Scientist: What surface does the binder cover on this target, the betaproteobacterial 3-deoxy-D-manno-octulosonate 8-phosphate phosphatase KdsC?

Target: MSTVGIVSVAQRMRNVRALVCDVDGVLTDGRLNYLGDQEIKSFSVLDGFGISLAKQAGWNVALLTARGGVAVERRARELGVELETGQRSKGPAFAAICARWNVPLENVAYIGDDWLDLPAMLQAGLAATVPNAAAAVRQRAHWLANVQGGAGAVRELVEAVLGAQGKLDALLAQYLRGEGA

Starting binder: SKVQEYFDSLFKSMKENFSFAKDPNAAIAALKEHIEAQKEQLKESKEYFAENASDDEEEKEFKKEFLKGLKSLLAKEKEFFAKFVAALDDDDDD

A model of the two together, with the target as the first chain:
Amino acid sequence: MSTVGIVSVAQRMRNVRALVCDVDGVLTDGRLNYLGDQEIKSFSVLDGFGISLAKQAGWNVALLTARGGVAVERRARELGVELETGQRSKGPAFAAICARWNVPLENVAYIGDDWLDLPAMLQAGLAATVPNAAAAVRQRAHWLANVQGGAGAVRELVEAVLGAQGKLDALLAQYLRGEGA
Amino acid sequence: SKVQEYFDSLFKSMKENFSFAKDPNAAIAALKEHIEAQKEQLKESKEYFAENASDDEEEKEFKKEFLKGLKSLLAKEKEFFAKFVAALDDDDDD
């Protein structure tokens, strides 16, 4: 949703307590990799850890994709996050996720890379993207990762948000003491 | 319900965002644009639920509550817009 006046990226980050991620081009590099009739997807373990940090901070996390398949279903199970597949109408799908969570749109970050993501990004409290994204998406995002999709961009986003909230140092300290999840 | 609370929260946030606007004319334009986007979202949401029809009773109830909530939100935003414009006119001349 559009807001009147200028809300800083830092203010938007302080409001975030839920995350919705596109898959292809965000959790992956966006390449289509075929082996016979199967599609192979490569996911970054850096993003897996980033999502774990978001969950430790109490966030709701979901993956929202226009595609599907066993690879993304397996990854969602590994991460312990919600998954919505086959959704080309991402605007309404995103709104439905947030309504089910009872998390206002201003409290949700959405990270996407292509035109299909724009209806969700325009509603989200923090619209994030990746360097490999389409120009129209990069021009309209509030925050642009330095790291490419599939190489840790989602972790970069989560760390930036938790840092803006003053929560990242406490989480790191748990791991320095050997108490991390 | 959770869905009702969600839409109540959206309305509260919208009111707060526009109550702090520095430029009233920009606020009017932005709020008008927001309301038009909400009208389109209602149309798209009806199409989305038609494309994702479910026999599950919980999902049918969610669809019903979601669409009702979005319609109610749109009505409240239109009323807020009318009051916002009226208040600015009353403050113009002393």

Colleague: The binder's three helices cover an alanine-rich target helix from Gly91 to Arg100, the loop from Asn102 to Glu106, and a neighbouring helix bearing Gln123. The structures and binding effects may be plausible, but all are computed, not measured.

Scientist: What happens with A21L and E59K in the binder?

Colleague: Ala21, in a loop, grazes the target's Val4, and Glu59 in helix 3 forms a salt bridge with its Arg100. The variant is predicted to bind far worse, with no reliable pose. Lysine facing arginine probably turns attraction into repulsion, though the leucine may contribute.

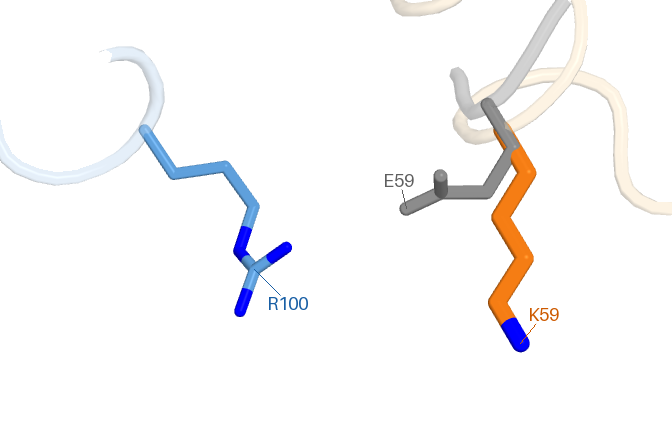
E59K beside Arg100, with the old side chain gray, the new one orange and the target blue. These views use one predicted model apiece and draw its polar contacts as dashes; the text goes by what most predictions agree on, which may be fewer bonds.

Scientist: And V3T with Y6W, in helix 1?

Colleague: Val3 brushes the target's Ala99. Tyr6 lies against target residues Cys98, Ala99 and Asn102 through Pro104, with a backbone hydrogen bond to Asn102. Predicted binding is greatly reduced. Thr3 makes no lasting contact, while Trp6 hydrogen-bonds to the target backbone at Cys98 and Val103 and reaches Leu105. But the binder shifts, losing its hydrogen bonds from Lys2 and Glu5, perhaps to accommodate the larger ring.

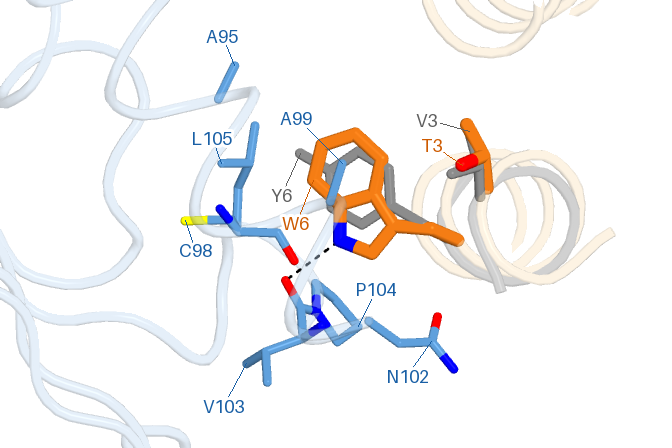
Y6W and V3T near the target's Cys98, Ala99 and Val103.

Scientist: What about Y6F with S13T?

Colleague: Tyr6 sits against that same target loop, and Ser13 hydrogen-bonds to the target's Glu106. The modelled interaction gets weaker. Phe6 keeps the backbone bond and trades Pro104 for Leu105, Thr13 only skims Glu106, and the binder's Phe66 gains the target's Ala96. Either the missing tyrosine hydroxyl or the lost serine bond could be responsible.

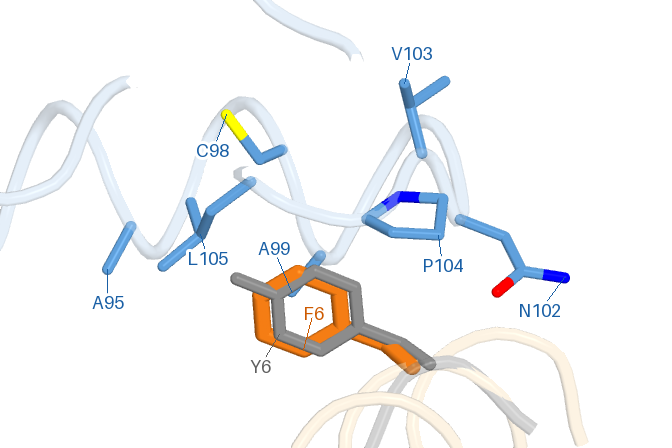
Y6F beside the target's Asn102 to Leu105 loop.

Scientist: How do V3R and Y48F fare?

Colleague: Val3 lightly touches the target's Ala99, and Tyr48 in helix 2 rests on its Pro92 and Ala93. The pair is predicted to diminish binding sharply, and placement becomes uncertain. Arginine may be too large, or the hydroxyl may matter; the contacts don't say.

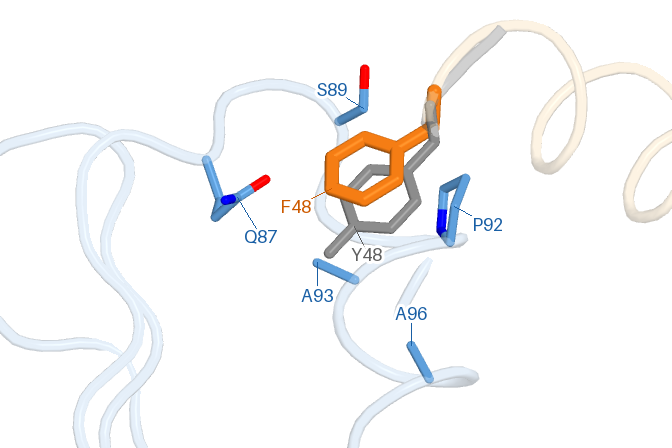
Y48F overlaid on the earlier pose, near the target's Pro92 and Ala93.

Scientist: Suppose we combine K2S, E5T, Q38I and S45N.

Colleague: Lys2 hydrogen-bonds to the target's Arg100 backbone and leans on Asn102, which Glu5 also bonds to. Gln38 has no stable partner, and Ser45 grazes the target's Pro92. The prediction is for much worse binding, without a dependable pose. Serine and threonine may be too short to preserve helix 1's bonds.

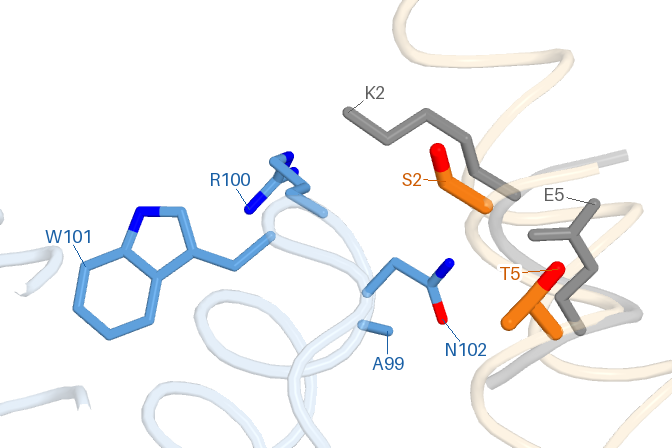
K2S and E5T overlaid on the earlier pose, near the target's Arg100 and Asn102.

Scientist: What do Y6F, L10R, F18P and E51N do?

Colleague: Tyr6 and Leu10 share the target loop, with Leu10 against Pro104 and Leu105. Phe18 touches the target's Val4, and Glu51 brushes its Ser89. Predicted binding is severely reduced, and no clear arrangement emerges. Proline could disrupt helix 1, and arginine brings charge to a nonpolar patch, but neither effect is isolated.

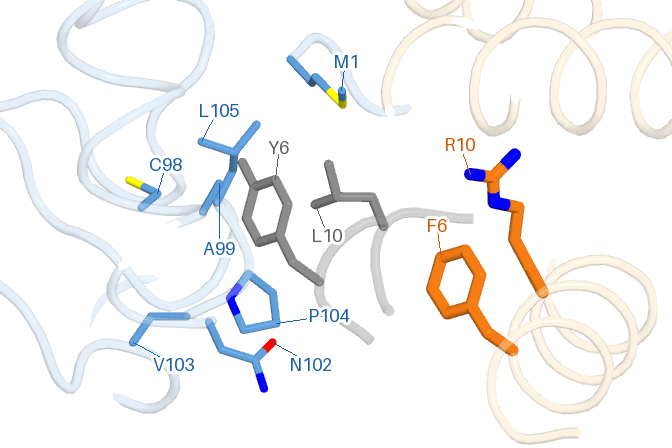
Y6F and L10R overlaid on the earlier pose, near the target's Pro104 and Leu105.

Scientist: And K2Y, H34Y, S45Y and F66V?

Colleague: Lys2 bonds to the target's Arg100 backbone, His34 meets its Met1, Ser45 skims Pro92, and Phe66 covers Ala95 and Ala99. These mutations are predicted to weaken binding greatly, leaving the pose unresolved. Valine probably covers those alanines poorly, and the tyrosines may crowd the interface.

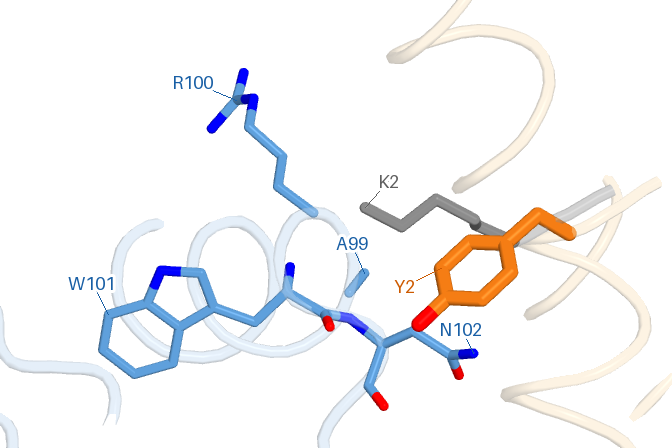
K2Y overlaid on the earlier pose, near the target's Arg100 and Asn102.

Scientist: What comes of A21S with N52D?

Colleague: Ala21 just reaches the target's Val4, and Asn52 hydrogen-bonds to its Gln87. The modelled interaction gets much weaker. Neither new residue holds a target contact, and Lys2 loses its bond, although the binder's Tyr48 now bonds to Gln87 and its Phe49 meets Ala96. Aspartate lacks asparagine's side-chain hydrogen-bond donor, which may prompt the rearrangement.

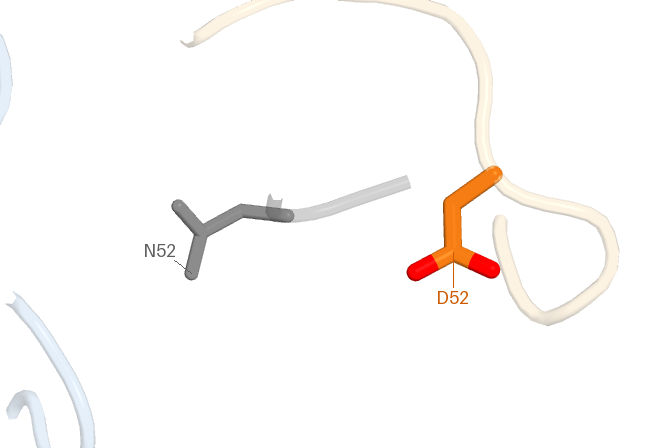
N52D with the old binder overlaid on the new pose, and no target residue near enough to draw.

Scientist: How about Y6L, Q41F, Y48F and E59Q?

Colleague: On the target, Tyr6 contacts the Asn102 loop, Gln41 hydrogen-bonds to Gln123, Tyr48 covers Pro92 and Ala93, and Glu59 pairs with Arg100. This variant is predicted to bind far worse and cannot be placed reliably. Losing both the ring at position 6 and the salt bridge could explain that, but no single mutation can be blamed.

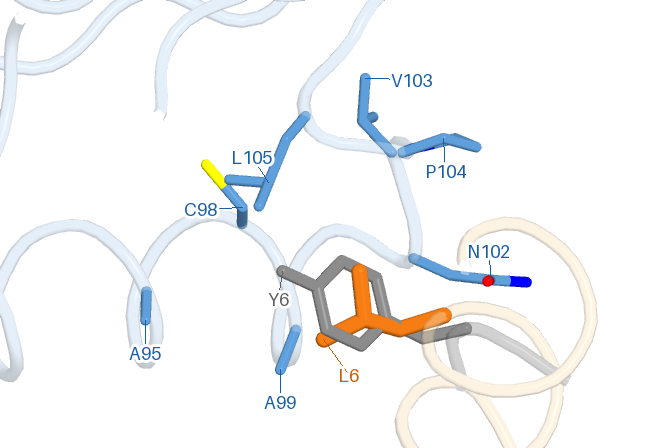
Y6L overlaid on the earlier pose, near the target's Cys98 and Pro104.

Scientist: What follows from K2I, E16R, H34Q and D55S?

Colleague: Lys2 bonds to the target's Arg100 backbone and His34 touches its Met1; Glu16 and Asp55 have no regular target partners. Predicted binding falls steeply, with no trustworthy pose. Isoleucine's side chain cannot hydrogen-bond, which is one possible cause.

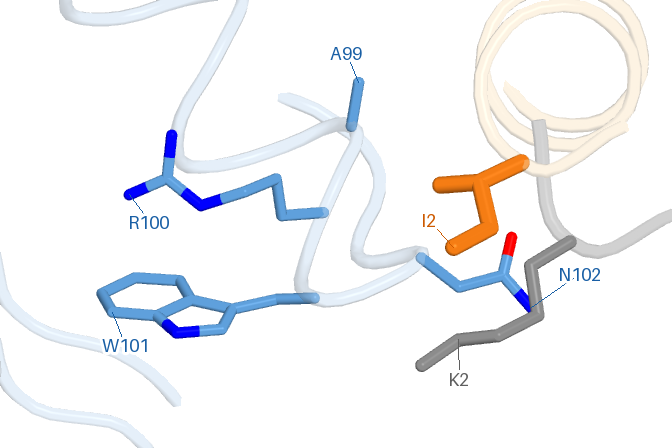
K2I near the target's Arg100 and Asn102.

Scientist: And E5Q with F18E?

Colleague: Glu5 bonds to the target's Asn102, and Phe18 rests against its Val4. Here the modelled interaction is far weaker and the binder's position uncertain. Glutamine can still hydrogen-bond, so I suspect the charge replacing a ring beside valine, without being able to separate them.

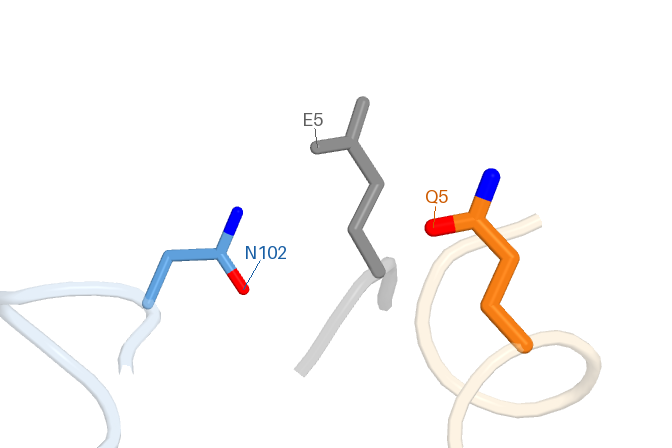
E5Q overlaid on the earlier pose, beside the target's Asn102.

Scientist: What if Y6L comes with F62K?

Colleague: Tyr6 lies along the target's Asn102 loop, and Phe62 spans its Ala96, Ala99 and Arg100. The combination is predicted to diminish binding heavily and yields no convincing pose. Both rings are gone, and lysine would bring positive charge near Arg100, probably a poor match.

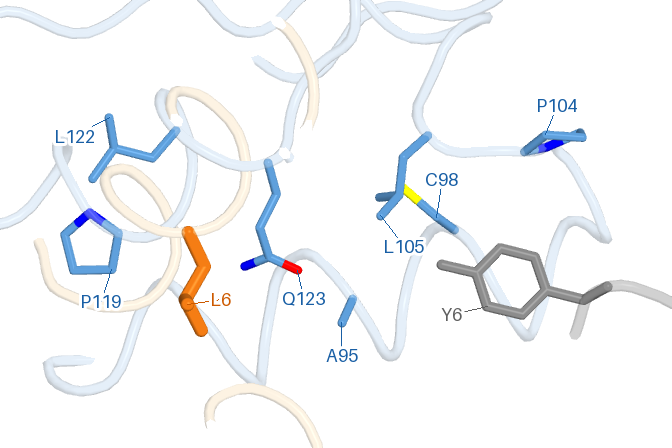
Y6L overlaid on the earlier pose, with the target's Cys98, Leu105 and Gln123.

Scientist: How do L10N and E44D compare?

Colleague: Leu10 sits against the target's Pro104 and Leu105, and Glu44 grazes its Pro92. Predicted binding is greatly improved, making this the best design so far, and both mutations carry forward. Asn10 keeps leucine's contacts and adds a hydrogen bond to the Leu105 backbone, while Asp44 settles against Pro92. Along helix 1, Tyr6 gains the target's Leu105, Ser13 presses against Glu106, and Asn17 meets Val7. An amide probably suits a loop with available backbone groups, though Asp44 may share the credit.

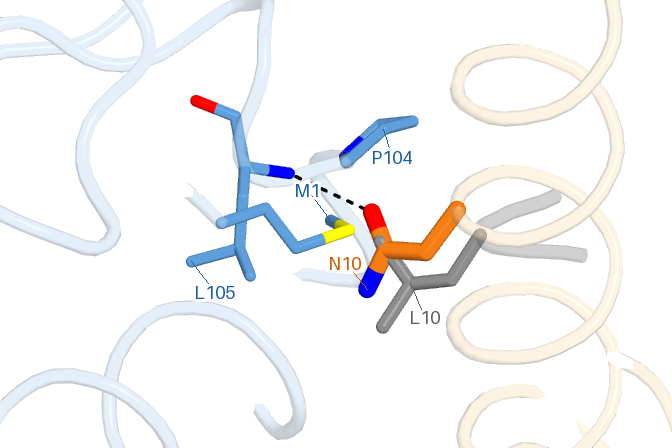
L10N beside the target's Pro104 and Leu105.

Scientist: On that design, what do E5N and Y6H do?

Colleague: Both original residues hydrogen-bond to the target's Asn102, and Tyr6 also covers Cys98, Ala99 and Val103 through Leu105. The variant is predicted to bind much worse than the best design so far, with no settled pose. Asparagine has less reach, and histidine's smaller, more polar ring may fill the site poorly.

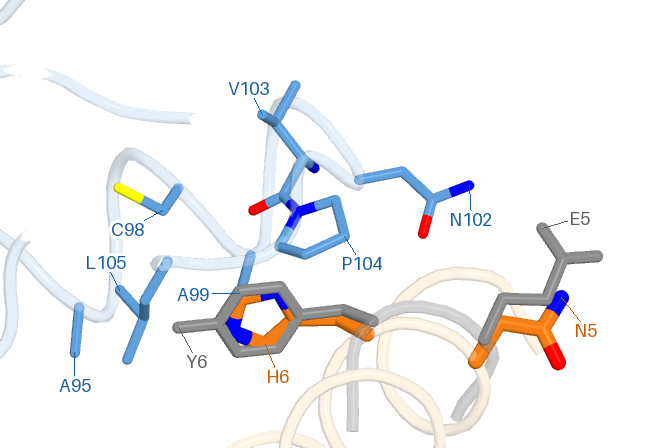
Y6H and E5N along the target's Asn102 to Leu105 loop.

Scientist: And H34Y with S45V, in helix 2?

Colleague: His34 now brushes the target's Ser2, and Ser45 its Pro92. They are predicted to weaken binding substantially when replaced this way, and the pose is unreliable. Such light contacts don't explain so large an effect.

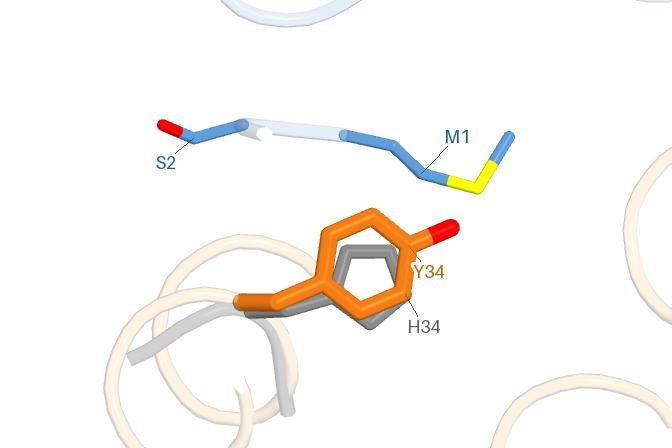
H34Y overlaid on the earlier pose, near the target's Met1 and Ser2.

Scientist: What happens with Q41K and F66Y?

Colleague: Gln41 bonds to the target's Gln123, and Phe66 covers its Ala95 and Ala99. The modelled interaction weakens greatly. Lys41 merely grazes Gln123, and Tyr66 trades Ala95 for Ala96. The binder's Tyr6 gains packing against Asn102 but leaves Pro104 and Leu105, and its Ser9 also leaves Pro104. The added hydroxyl may displace helix 1, or lysine may simply replace a bond with little in return.

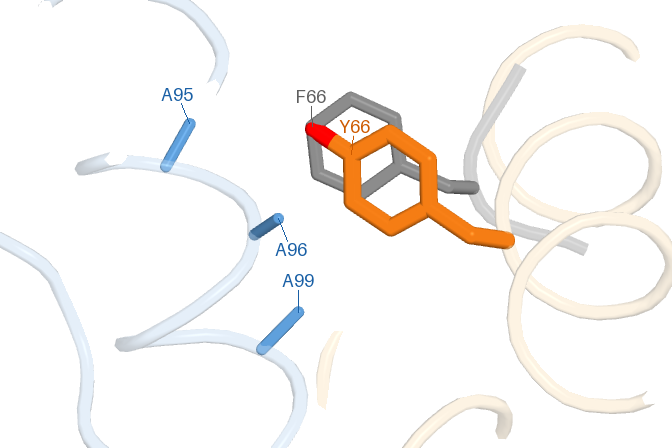
F66Y over the target's Ala95, Ala96 and Ala99.

Scientist: And M14L, F20A, A37F and Q41F together?

Colleague: Met14, Phe20 and Ala37 have no consistent target contact, while Gln41 bonds to the target's Gln123. The set is predicted to strengthen binding, and all four mutations are kept. Phe37 lies against the target's Leu122 and Gln123, and Phe41 against Gly91, Pro92, Ala95 and Gln123. Leu14 and Ala20 make no lasting contact, and Asp44 loses Pro92. The rings probably bury enough surface to outweigh the lost bond. Q41F also appeared in a variant predicted to bind far worse, so its companions evidently matter.

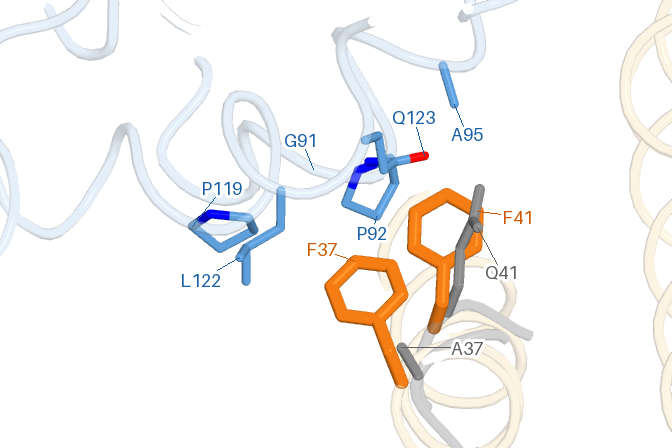
Q41F and A37F near the target's Pro92, Ala95, Leu122 and Gln123.

Scientist: Which design is best overall?

Colleague: That one, carrying L10N, M14L, F20A, A37F, Q41F and E44D. It is predicted to bind far better than the start, with a confidently modelled interface.

Final binder: SKVQEYFDSNFKSLKENFSAAKDPNAAIAALKEHIEFQKEFLKDSKEYFAENASDDEEEKEFKKEFLKGLKSLLAKEKEFFAKFVAALDDDDDD

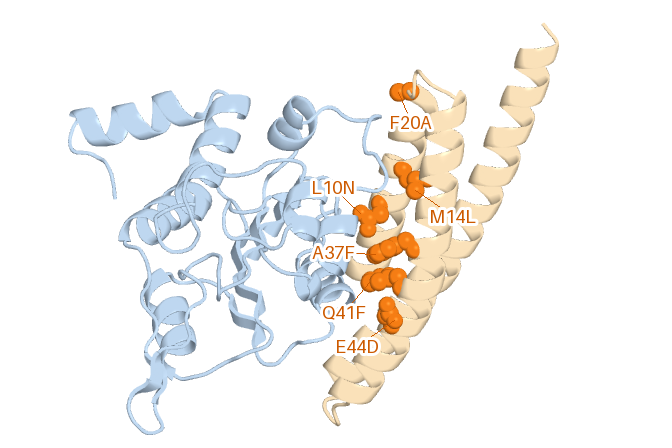
The final complex, with the target pale blue, the binder pale orange and the changed side chains as orange spheres.

Scientist: So what does this target want from a binder?

Colleague: The predictions favor aromatic rings over its small and nonpolar side chains. The binder's Phe62 and Phe66 cover the alanines of the target helix, Tyr48 covers Pro92 and Ala93, and Phe37 and Phe41 extend the cover toward Leu122 and Gln123. Position 6 does best as tyrosine, lying between the target helix and its following loop.

Around those rings, they favor polar side chains matched to target partners: Lys2 to the Arg100 backbone, Glu5 to Asn102, Asn10 to the Leu105 backbone, Ser13 to Glu106, Asn52 to Gln87, and an acidic Glu59 to Arg100.

Because the mutations came in groups, each preference is an inference. With that caution, the predictions argue against replacing Tyr6, shrinking Phe66 or adding a hydroxyl to it, removing those polar partners, and placing positive charge at binder positions 59 or 62, opposite the target's Arg100.